# Shaping an antibody against a MoaD/ThiS family protein

Our target is a MoaD/ThiS family protein from Pseudomonadota: MSGTIELRAFMGLTDVFKERQWTNPTFFPLDQEVTGAELMAQLDIPMARVEVIFINRLAIAADDAVIQPGDRVALVPPGVPGPHRYLLGFKNRKD

Our starting antibody Fv, with VH and VL each numbered sequentially, is: VH: EVQLQQSGAELVRPGASVKLSCTTSGFPIKFLSIHWVKQRPEQGLEWIGRLIPMARTIKYDPKFQGKATITVDTSSNTAYLHLSSLTSEDTAVYYCDGSKLFSPITYWGPGTSVTVSS VL: DIVMTQSPSSLTVTTGEKVTMTCKSSQSLYFSARGKDLLTWYQQKPGQSPKLLIYWASTRDSGVPDRFTGSGSGTDFTLSISGVQAEDLAVYYCQNTYQEPYTFGAGTKLELK

Here is the predicted structure of the unmutated complex.
């Protein structure tokens, strides 16, 4: 396992990557675990822009995510259809 | 290991501008968070602002809006602090500190002394 | 802005004594996602730049002696040095690393008799 993470954006979040001239996916060094909240803060991505984080293809609410070195991470904005919304309680959200 | 080097002491006149540099080694500055800190003689530390090169974002303490401008050249691993319209209150040591993204661990430069003298 | 209040402003002690200094924040520094208080302690010896001592309120940086202990939570934090040594002469600063601007306390100066 390398000391990096693979970060991918979905839907409108790809505009953030484009503005920053990042490839999708992009890669970051990481030496120890980081929370989803810390990831967003350190990358200056507002938490409101991300509902779910996929870690190695497993969906988790962005507020609960813990990311390890070597993880493949995908950022998913609010409102993207899929079973993760039902399982994580985001169905019919109006925030 | 991340190491930070800072430019040499500056003696400047009121009303002038100065540009201080902070060069990193041992890790690409692109993947660091760079902060600038002011320390006036015999006084404490004041946070000026920070730059996240990967995010292309900068935040300032409002007290330094208009006084300080932070920039970076990632190809030279160098961050800059530009101070404008210098007064005696800008006489201080200016530190850069850096941390790897997603790390609480900070590495400090040696500081650059700026003296504003009439 | 988060106001950081350190006390006392200075301490004079004898080598081998235990010292305790406090840092209070105007609002909680507790970061629930990490389960840690985002409070950082620095040591600045005369003529030197600040050096990281403790992060997350209680985690010592690598190479920091065990005699340095950070504790506290929420708004009330303590730095203790058990068995003070001559090399510990410094000003100790706390910093809010929870919310920008990342403000510092005014510092506690440690002196030896």
């Amino acid at each position: 396992m390398s000391g990096t993470i693979e970060l991918r954006a979905f839907m409108g979040l790809t505009d953030v990557f484009k503005e920053r001239q990042w490839t999708n996916p992009t890669f970051f060094p990481l030496d120890q675990e980081v929370t989803g909240a810390e990831l967003m803060a350190q990358l200056d991505i507002p938490m409101a822009r991300v509902e779910v984080i996929f870690i190695n293809r497993l969906a988790i609410a962005a507020d609960d995510a813990v990311i390890q070195p070597g993880d493949r991470v995908a950022l998913v904005p609010p409102g993207v259809p899929g079973p993760h919304r039902y399982l994580l309680g985001f169905k019919n959200r109006k925030d | 290991e991340v190491q930070l080097q800072q430019s040499g002491a500056e003696l400047v006149r009121p009303g002038a501008s100065v540009k201080l540099s902070c060069t990193t080694s041992g890790f690409p500055i692109k993947f660091l968070s760079i902060h600038w800190v002011k320390q006036r003689p015999e006084q404490g530390l004041e946070w000026i602002g920070r730059l996240i090169p990967m995010a292309r974002t900068i935040k300032y303490d409002p007290k330094f809006q208009g006084k300080a401008t932070i920039t970076v050249d990632t190809s030279s691993n160098t961050a800059y602090l530009h101070l404008s319209s210098l007064t005696s209150e800008d006489t201080a040591v200016y530190y850069c500190d850096g941390s790897k993204l997603f790390s609480p661990i900070t590495y400090w430069g040696p500081g650059t002394s700026v003296t504003v003298s009439s | 802005d988060i106001v950081m209040t350190q006390s006392p402003s200075s301490l004079t002690v004898t080598t081998g004594e235990k010292v305790t200094m406090t840092c209070k924040s105007s609002q909680s520094l507790y970061f629930s996602a990490r389960g840690k208080d985002l409070l950082t302690w620095y040591q600045q010896k005369p003529g030197q730049s600040p050096k990281l001592l403790i992060y997350w309120a209680s985690t010592r940086d690598s190479g920091v002696p065990d005699r340095f202990t950070g504790s506290g939570s929420g708004t009330d934090f303590t730095l203790s040095i058990s068995g003070v040594q001559a090399e510990d002469l410094a000003v100790y600063y706390c910093q809010n690393t929870y919310q920008e601007p990342y403000t510092f306390g005014a510092g506690t100066k440690l002196e030896l008799k």

Every structure and every effect on binding that we discuss is computed, not measured.

## CDR-H2 and the loops beside it

We begin with VH Ile52Trp/Met54Ser. Ile52 only grazes target Gln42 and Asp44, while Met54 rests on target Trp22 and Phe28 and makes a backbone hydrogen bond to Trp22. The variant is predicted to bind much more weakly. No reliable complex emerges, so we can only suspect that tryptophan crowds the site or that serine leaves the aromatic rings uncovered.

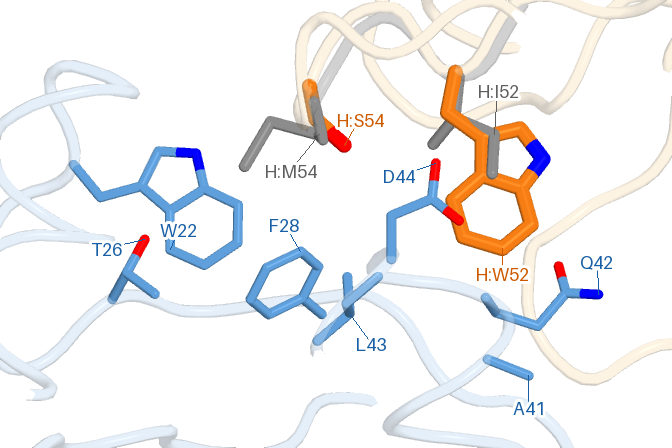
VH Ile52Trp/Met54Ser is overlaid on the earlier pose, with old side chains gray, new ones orange, and target residues, including Trp22, Phe28 and Asp44, blue. Throughout, dashed lines are the polar contacts of just the one model drawn; the text goes by what most predictions agree on, which may be fewer bonds.

Back on the starting design, take VH Leu101Tyr with VL Phe31His. The leucine touches target Phe28, and the phenylalanine lies against target Ala37 and Glu38. Predicted binding is again far weaker, with no trustworthy arrangement to inspect. Both swaps make a nonpolar contact more polar, and either could be responsible.

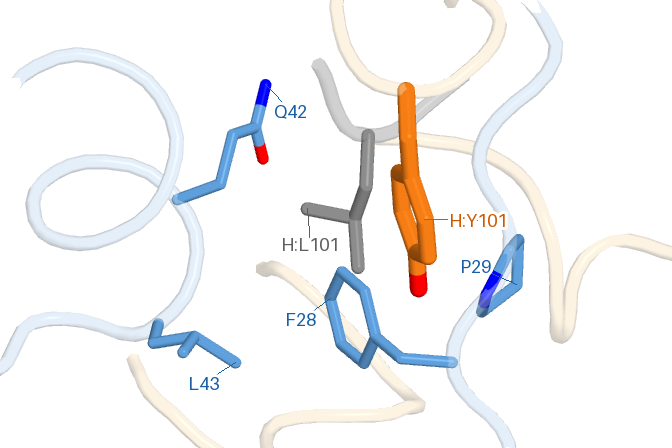
VH Leu101Tyr is shown with target Phe28, Pro29, Gln42 and Leu43.

Now consider VH Ile52Lys/Pro104Met. Both old residues make only glancing contact, Ile52 with target Gln42 and Asp44, and Pro104 with target Gln32. This variant is predicted to bind more tightly and becomes the current lead. Lys52 forms a salt bridge with target Asp44 and hydrogen bonds to the backbone of Ala41 and Gln42, where a helix ends. Exposed carbonyls there should welcome a positive charge. Met104 makes no lasting contact, so lysine is the likelier cause, though it is not tested alone. Meanwhile, VH Ala55 loses target Leu43, and VL Arg34 its salt bridge to target Glu33.

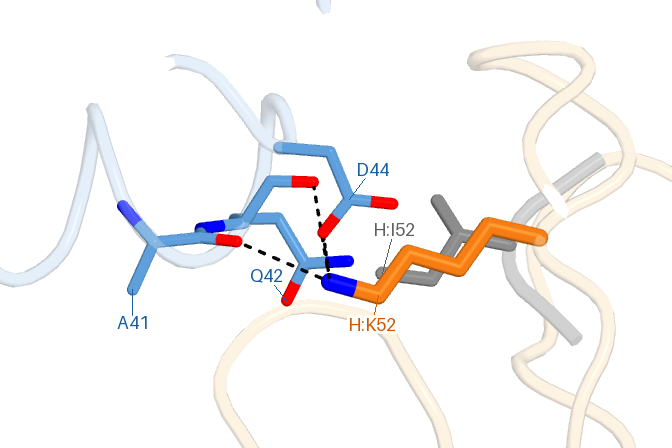
VH Ile52Lys is shown with target Ala41, Gln42 and Asp44.

Carrying both swaps forward, we come to VH Ser33Tyr/Arg50Leu. Ser33 brushes target Gln42, and Arg50 makes a salt bridge with target Asp44. The pair is predicted to bind more weakly. The antibody sits differently, with Tyr33 against target Ile60 and hydrogen bonded to Asp64, and Leu50 without a steady partner. Losing the charge pair may loosen the original placement.

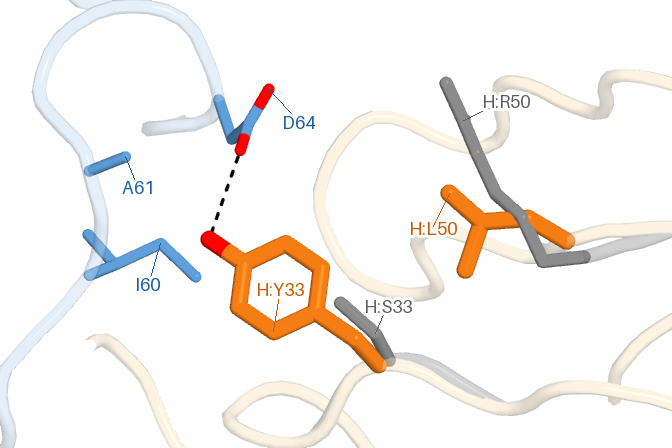
VH Ser33Tyr/Arg50Leu is shown near target Ile60, Ala61 and Asp64, with the old binder overlaid on the new pose.

## Along the CDR-H2 loop

What about VH Ala55Trp with VL Phe31Lys? Ala55 makes a backbone hydrogen bond to target Arg20, and the phenylalanine covers target Ala37 and Glu38. Modelled binding is much weaker. Trp55 reaches target Trp22 and Leu43 and bonds to the Gln42 backbone, but VL Lys31 finds no stable contact and VH Lys52 loses its salt bridge. Those losses plausibly outweigh the new packing.

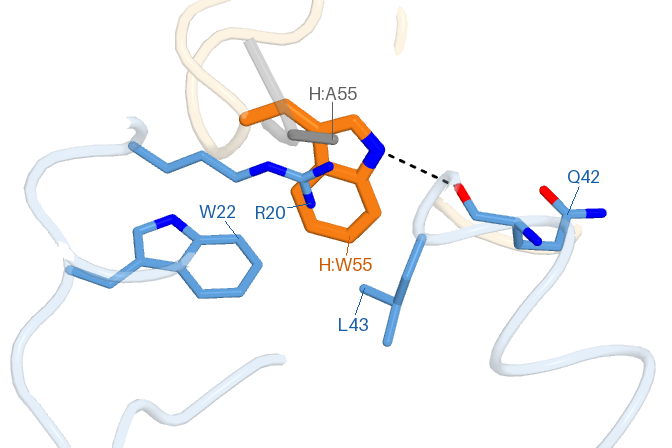
VH Ala55Trp is shown with target Arg20, Trp22, Gln42 and Leu43.

VH Ala55Pro/Leu101Ile changes that same alanine, along with the leucine that now touches target Phe28, Pro29 and Gln42. It is predicted to bind far more weakly. Pro55 lies against target Arg20, Trp22, Leu43 and Asp44, while Ile101 gives up Pro29. The VH Arg50 salt bridge and the VH Met54 backbone bond disappear, suggesting that proline's rigid ring distorts the loop.

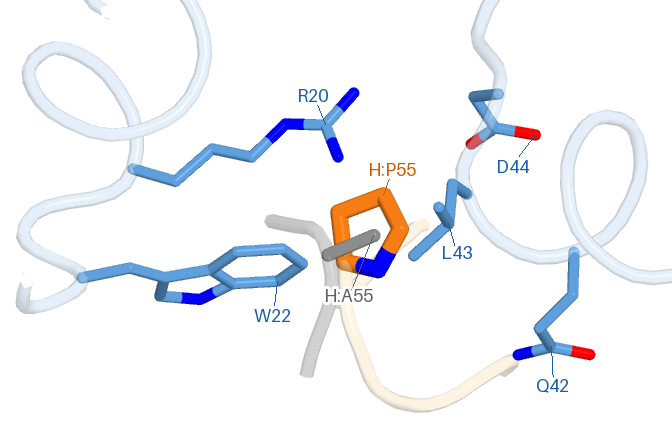
VH Ala55Pro is shown with target Arg20, Trp22, Leu43 and Asp44.

Next comes VH Ser33Pro/Thr57Leu. Ser33 skims target Gln42, while Thr57 both touches and hydrogen bonds to target Asp44. The prediction is much weaker binding. Pro33 has no steady contact. Leu57 meets target Arg20 and Asp44 but has no hydroxyl to offer, and VH Ala55 loses its backbone bond. The missing hydrogen bonds are a likely cost.

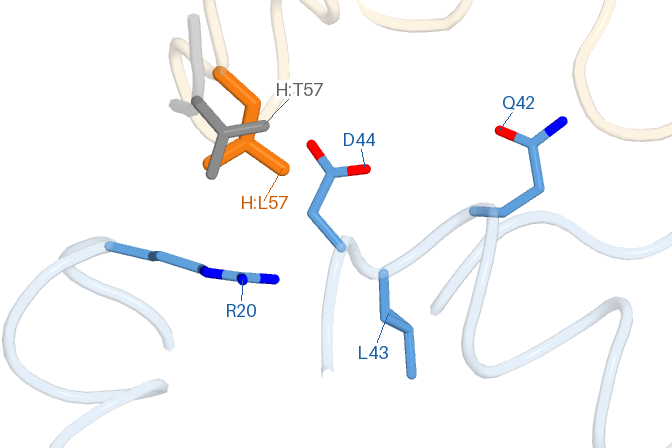
VH Thr57Leu is shown with target Arg20, Gln42, Leu43 and Asp44.

VH Arg50Val/Arg56Lys replaces two arginines. Arg50 pairs with target Asp44, and Arg56 hydrogen bonds to target Gln21 and the Arg20 backbone. This variant is expected to bind more weakly. Lys56 keeps the backbone bond but trades Gln21 for contact with Trp22, and Val50 holds nothing. Target Asp44 also ends up near VL Glu100, so repulsion may compound the lost salt bridge.

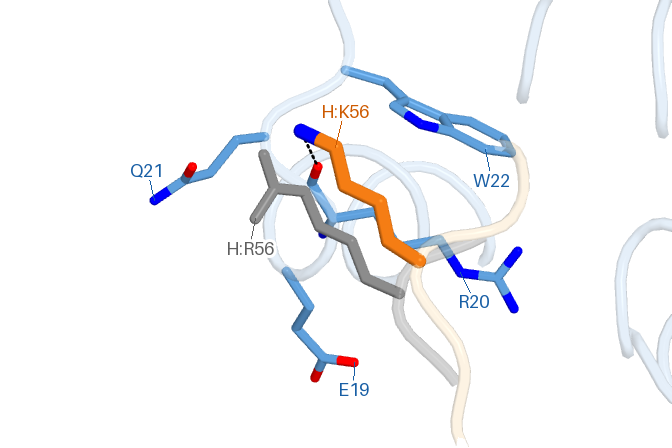
VH Arg56Lys is shown with target Glu19, Arg20, Gln21 and Trp22.

## The target's strand and neighboring helix

We turn to VH Phe31Tyr with VL Ala33Pro. This phenylalanine touches target Met1 and Pro29, and the alanine just reaches target Thr35 and Ala37. Predicted binding is about the same, and the current lead stays. Tyr31 keeps only Pro29, while Pro33 settles closer against Thr35 and Ala37. Small gains and losses may simply cancel.

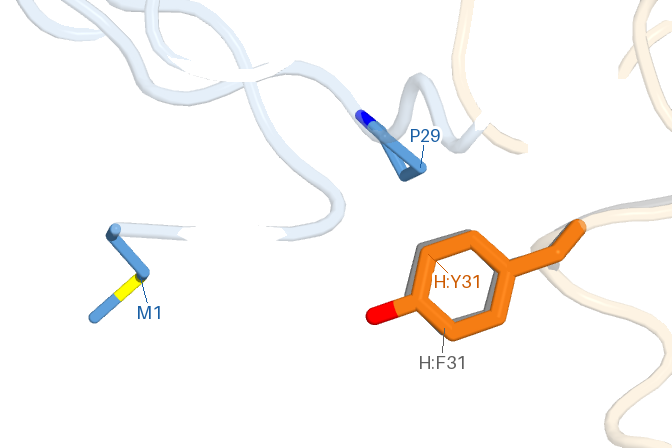
VH Phe31Tyr is shown with target Met1 and Pro29.

Now pair VH Met54Gln with VL Arg34Tyr. Besides its backbone bond to target Trp22, Met54 covers Phe28 and Pro29 on the target's strand, while Arg34 forms a salt bridge with target Glu38. The variant is predicted to bind much more weakly. There is no dependable structure, but a polar amide on a greasy patch and a lost charge pair could both hurt.

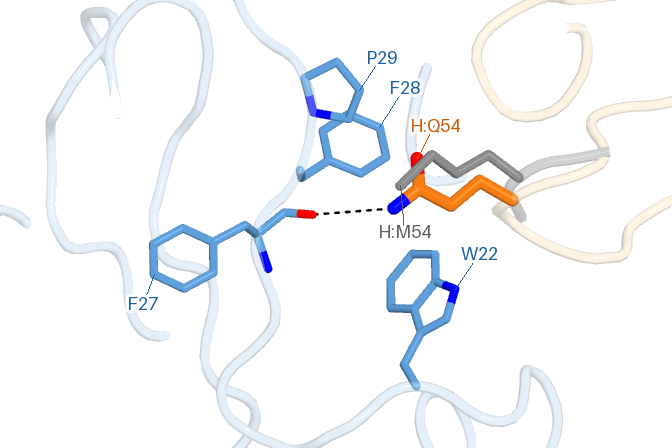
VH Met54Gln is shown with target Trp22, Phe27, Phe28 and Pro29.

VH Thr57Asp/Leu101Thr alters the hydrogen bond partner of target Asp44 and the leucine over target Phe28, Pro29 and Gln42. Computed binding is far weaker, and the antibody cannot be placed with confidence. Chemically, we would expect Asp57 to repel target Asp44, and the smaller, polar threonine to cover the strand poorly.

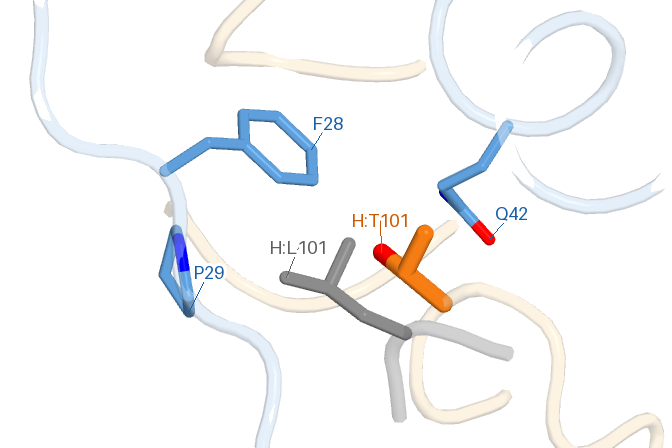
VH Leu101Thr is overlaid on the earlier pose beside target Phe28, Pro29 and Gln42.

## Around target Arg20, Trp22 and Asp44

VH Met54Ile/Ala55Arg changes neighbors that make backbone bonds to target Trp22 and Arg20 respectively, with Met54 also covering the strand. It is predicted to bind much more weakly, again without a reliable structure. Branched isoleucine may fit poorly, or the new arginine may be unwelcome beside target Arg20 and its nonpolar neighbors.

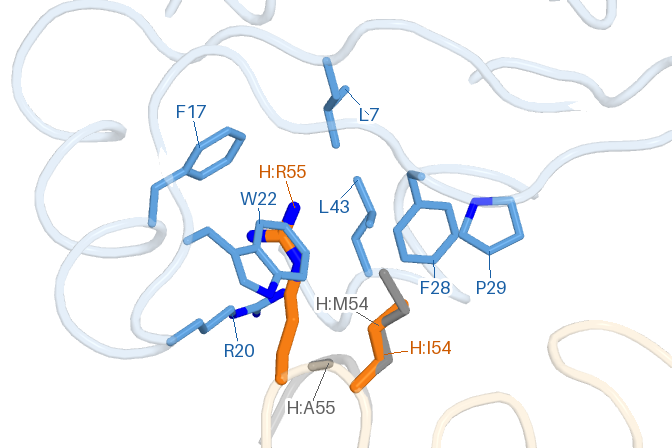
VH Met54Ile/Ala55Arg is overlaid on the earlier pose beside target Arg20, Trp22, Phe28 and Leu43.

Consider VH Ala55Met with VL Asp61Ala. Ala55 offers just its backbone bond to target Arg20, and Asp61, in CDR-L2, has no steady contact. This variant is predicted to bind more tightly, and both swaps join the current lead. Met55 keeps the bond and nestles among target Arg20, Trp22, Phe28 and Leu43. VH Phe102 gains a backbone bond to target Gln32, while VH Lys52 loses its bond to target Ala41. A flexible, nonpolar chain probably fills space that alanine leaves empty, though VL Ala61, still out of contact, could help indirectly.

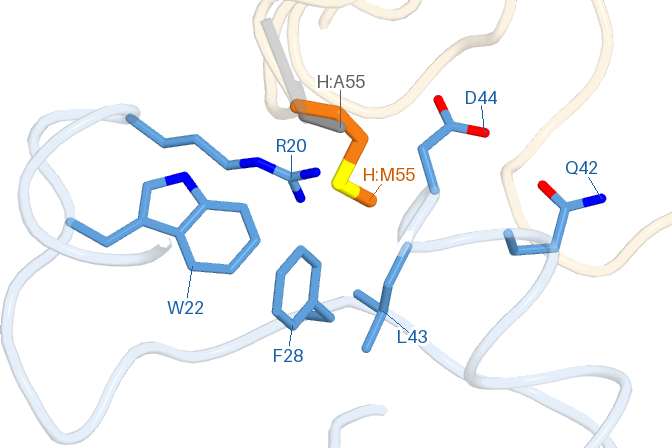
VH Ala55Met is shown with target Arg20, Trp22, Phe28 and Leu43.

VH Met55Tyr/Arg56Tyr replaces that nestled methionine and the arginine bonded to target Arg20 and Gln21. The modelled result is much weaker binding. Tyr55 keeps methionine's packing partners but exchanges the Arg20 backbone bond for hydrogen bonds to target Gln42, and Tyr56 makes no lasting contact. The loop seems to lose its polar grip on Arg20 and Gln21.

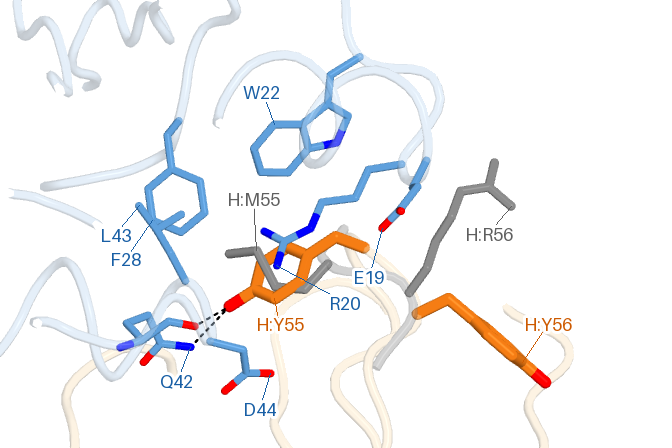
VH Met55Tyr/Arg56Tyr is shown with target Arg20, Trp22, Phe28 and Gln42.

Then we have VH Thr57Val with VL Ala33Leu. Thr57 hydrogen bonds to target Asp44, and Ala33 grazes target Thr35 and Ala37. The variant is predicted to bind far more weakly. Leu33 adds little, and Val57 touches Asp44 without bonding to it. VH Phe27 and Lys52 also lose packing. Valine is nearly threonine's shape, which points to the missing hydroxyl, although the second swap prevents certainty.

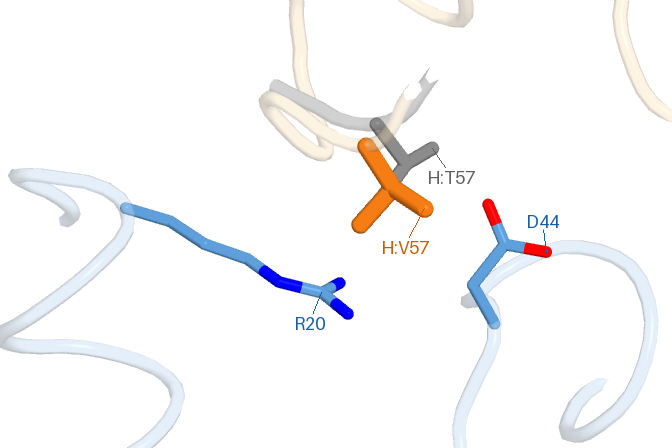
VH Thr57Val is shown with target Arg20 and Asp44.

## CDR-H1, CDR-H2 and CDR-L1

In VH Phe31Met/Met55Phe, the old phenylalanine rests on target Pro29, and the old methionine on target Arg20, Trp22, Phe28 and Leu43. Predicted binding is much weaker. Yet Met31 keeps Pro29, and Phe55 keeps all of methionine's contacts and adds target Gln42. VH Phe27 leaves Pro29 as VH Met54 reaches it. The contacts do not explain so large a drop.

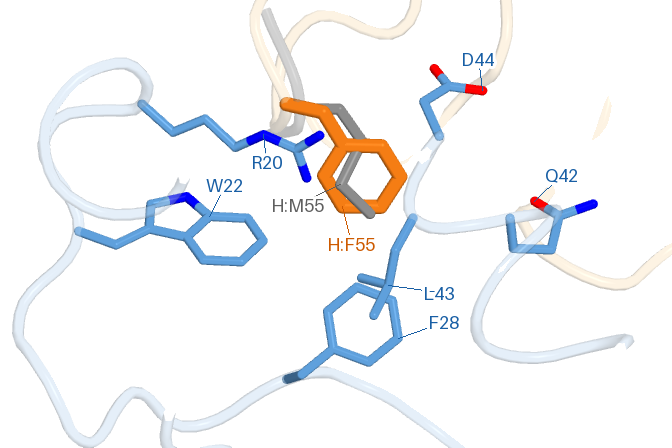
VH Met55Phe is shown with target Arg20, Trp22, Phe28, Gln42 and Leu43.

VH Phe31Leu/Thr57Ile revisits the ring on target Pro29 and the hydroxyl bonded to target Asp44. It is predicted to bind more weakly. Leu31 hardly reaches Pro29, and Ile57 leans on Asp44 with no hydrogen bond. As with leucine and valine at VH 57, that missing bond is a plausible cause.

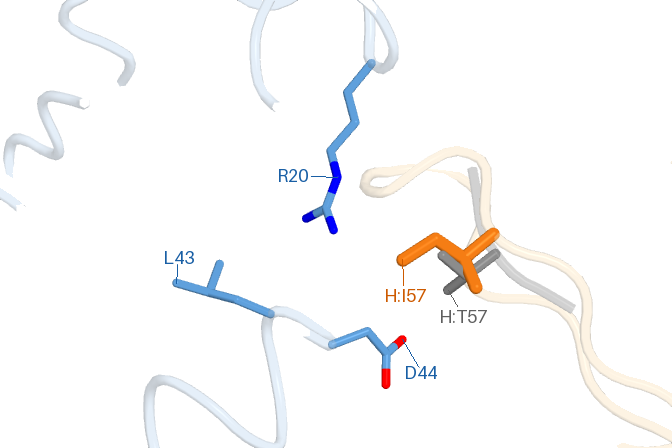
VH Thr57Ile is shown with target Arg20, Leu43 and Asp44.

Now combine VH Phe31Leu with VL Phe31Trp. The VH ring sits on target Pro29, and the VL ring on target Ala37 and Glu38. This variant is predicted to bind more tightly and becomes the current lead. Trp31 extends along the target helix to Ala41, and VH Lys52 regains its bond to that residue's backbone. Leu31 only brushes target Pro29 and VH Phe27 leaves it, but VH Met54 and Leu101 take it up. Since Leu31 also appears in the previous, weaker variant, tryptophan's broader ring is the likelier source of the gain.

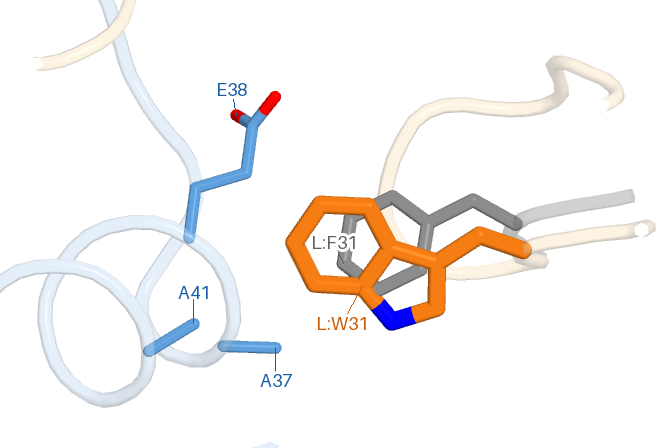
VL Phe31Trp is shown with target Ala37, Glu38 and Ala41.

## The interface as a whole

That variant is our best overall, with a confidently modelled interface, and it is predicted to bind much more tightly than the start. It carries VH Phe31Leu/Ile52Lys/Ala55Met/Pro104Met and VL Phe31Trp/Asp61Ala.

Its sequence is: VH: EVQLQQSGAELVRPGASVKLSCTTSGFPIKLLSIHWVKQRPEQGLEWIGRLKPMMRTIKYDPKFQGKATITVDTSSNTAYLHLSSLTSEDTAVYYCDGSKLFSMITYWGPGTSVTVSS VL: DIVMTQSPSSLTVTTGEKVTMTCKSSQSLYWSARGKDLLTWYQQKPGQSPKLLIYWASTRASGVPDRFTGSGSGTDFTLSISGVQAEDLAVYYCQNTYQEPYTFGAGTKLELK

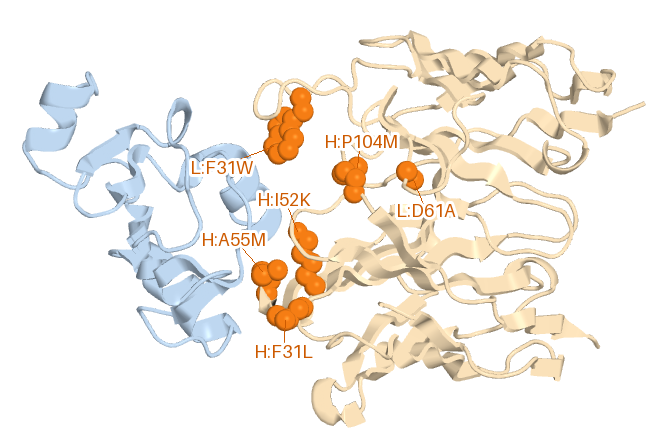
The whole final complex has the target pale blue and the binder pale orange, with side chains that differ from the start as orange spheres.

So what does this target want? Every swap comes with a partner, so preferences at single positions remain inferences. Around target Asp44, the predictions favor positive charges at VH 50 and 52 and threonine's hydroxyl at VH 57. They also favor arginine at VH 56, hydrogen bonding to target Arg20 and Gln21.

Across target Trp22, Phe28, Pro29 and Leu43, they favor nonpolar side chains: flexible methionines at VH 54 and 55, and leucine at VH 101. VH Phe102, never varied, lies against target Phe28, Leu30, Val34, Leu39 and Gln42 and looks like a central anchor. Along the helix at target Ala37, Glu38 and Ala41, the predictions favor a broad aromatic ring at VL 31, with VL Arg34 pairing with Glu38.

They argue against removing the charge at VH 50, putting a nonpolar or acidic residue at VH 57, or making VH 54, VH 101 or VL 31 small and polar or charged. At VH 55, every variant with an aromatic ring, proline or arginine is predicted to bind much more weakly, even when that side chain touches more of the target. What the predictions favor is added packing that leaves the main hydrogen bonds and salt bridges of CDR-H2 in place.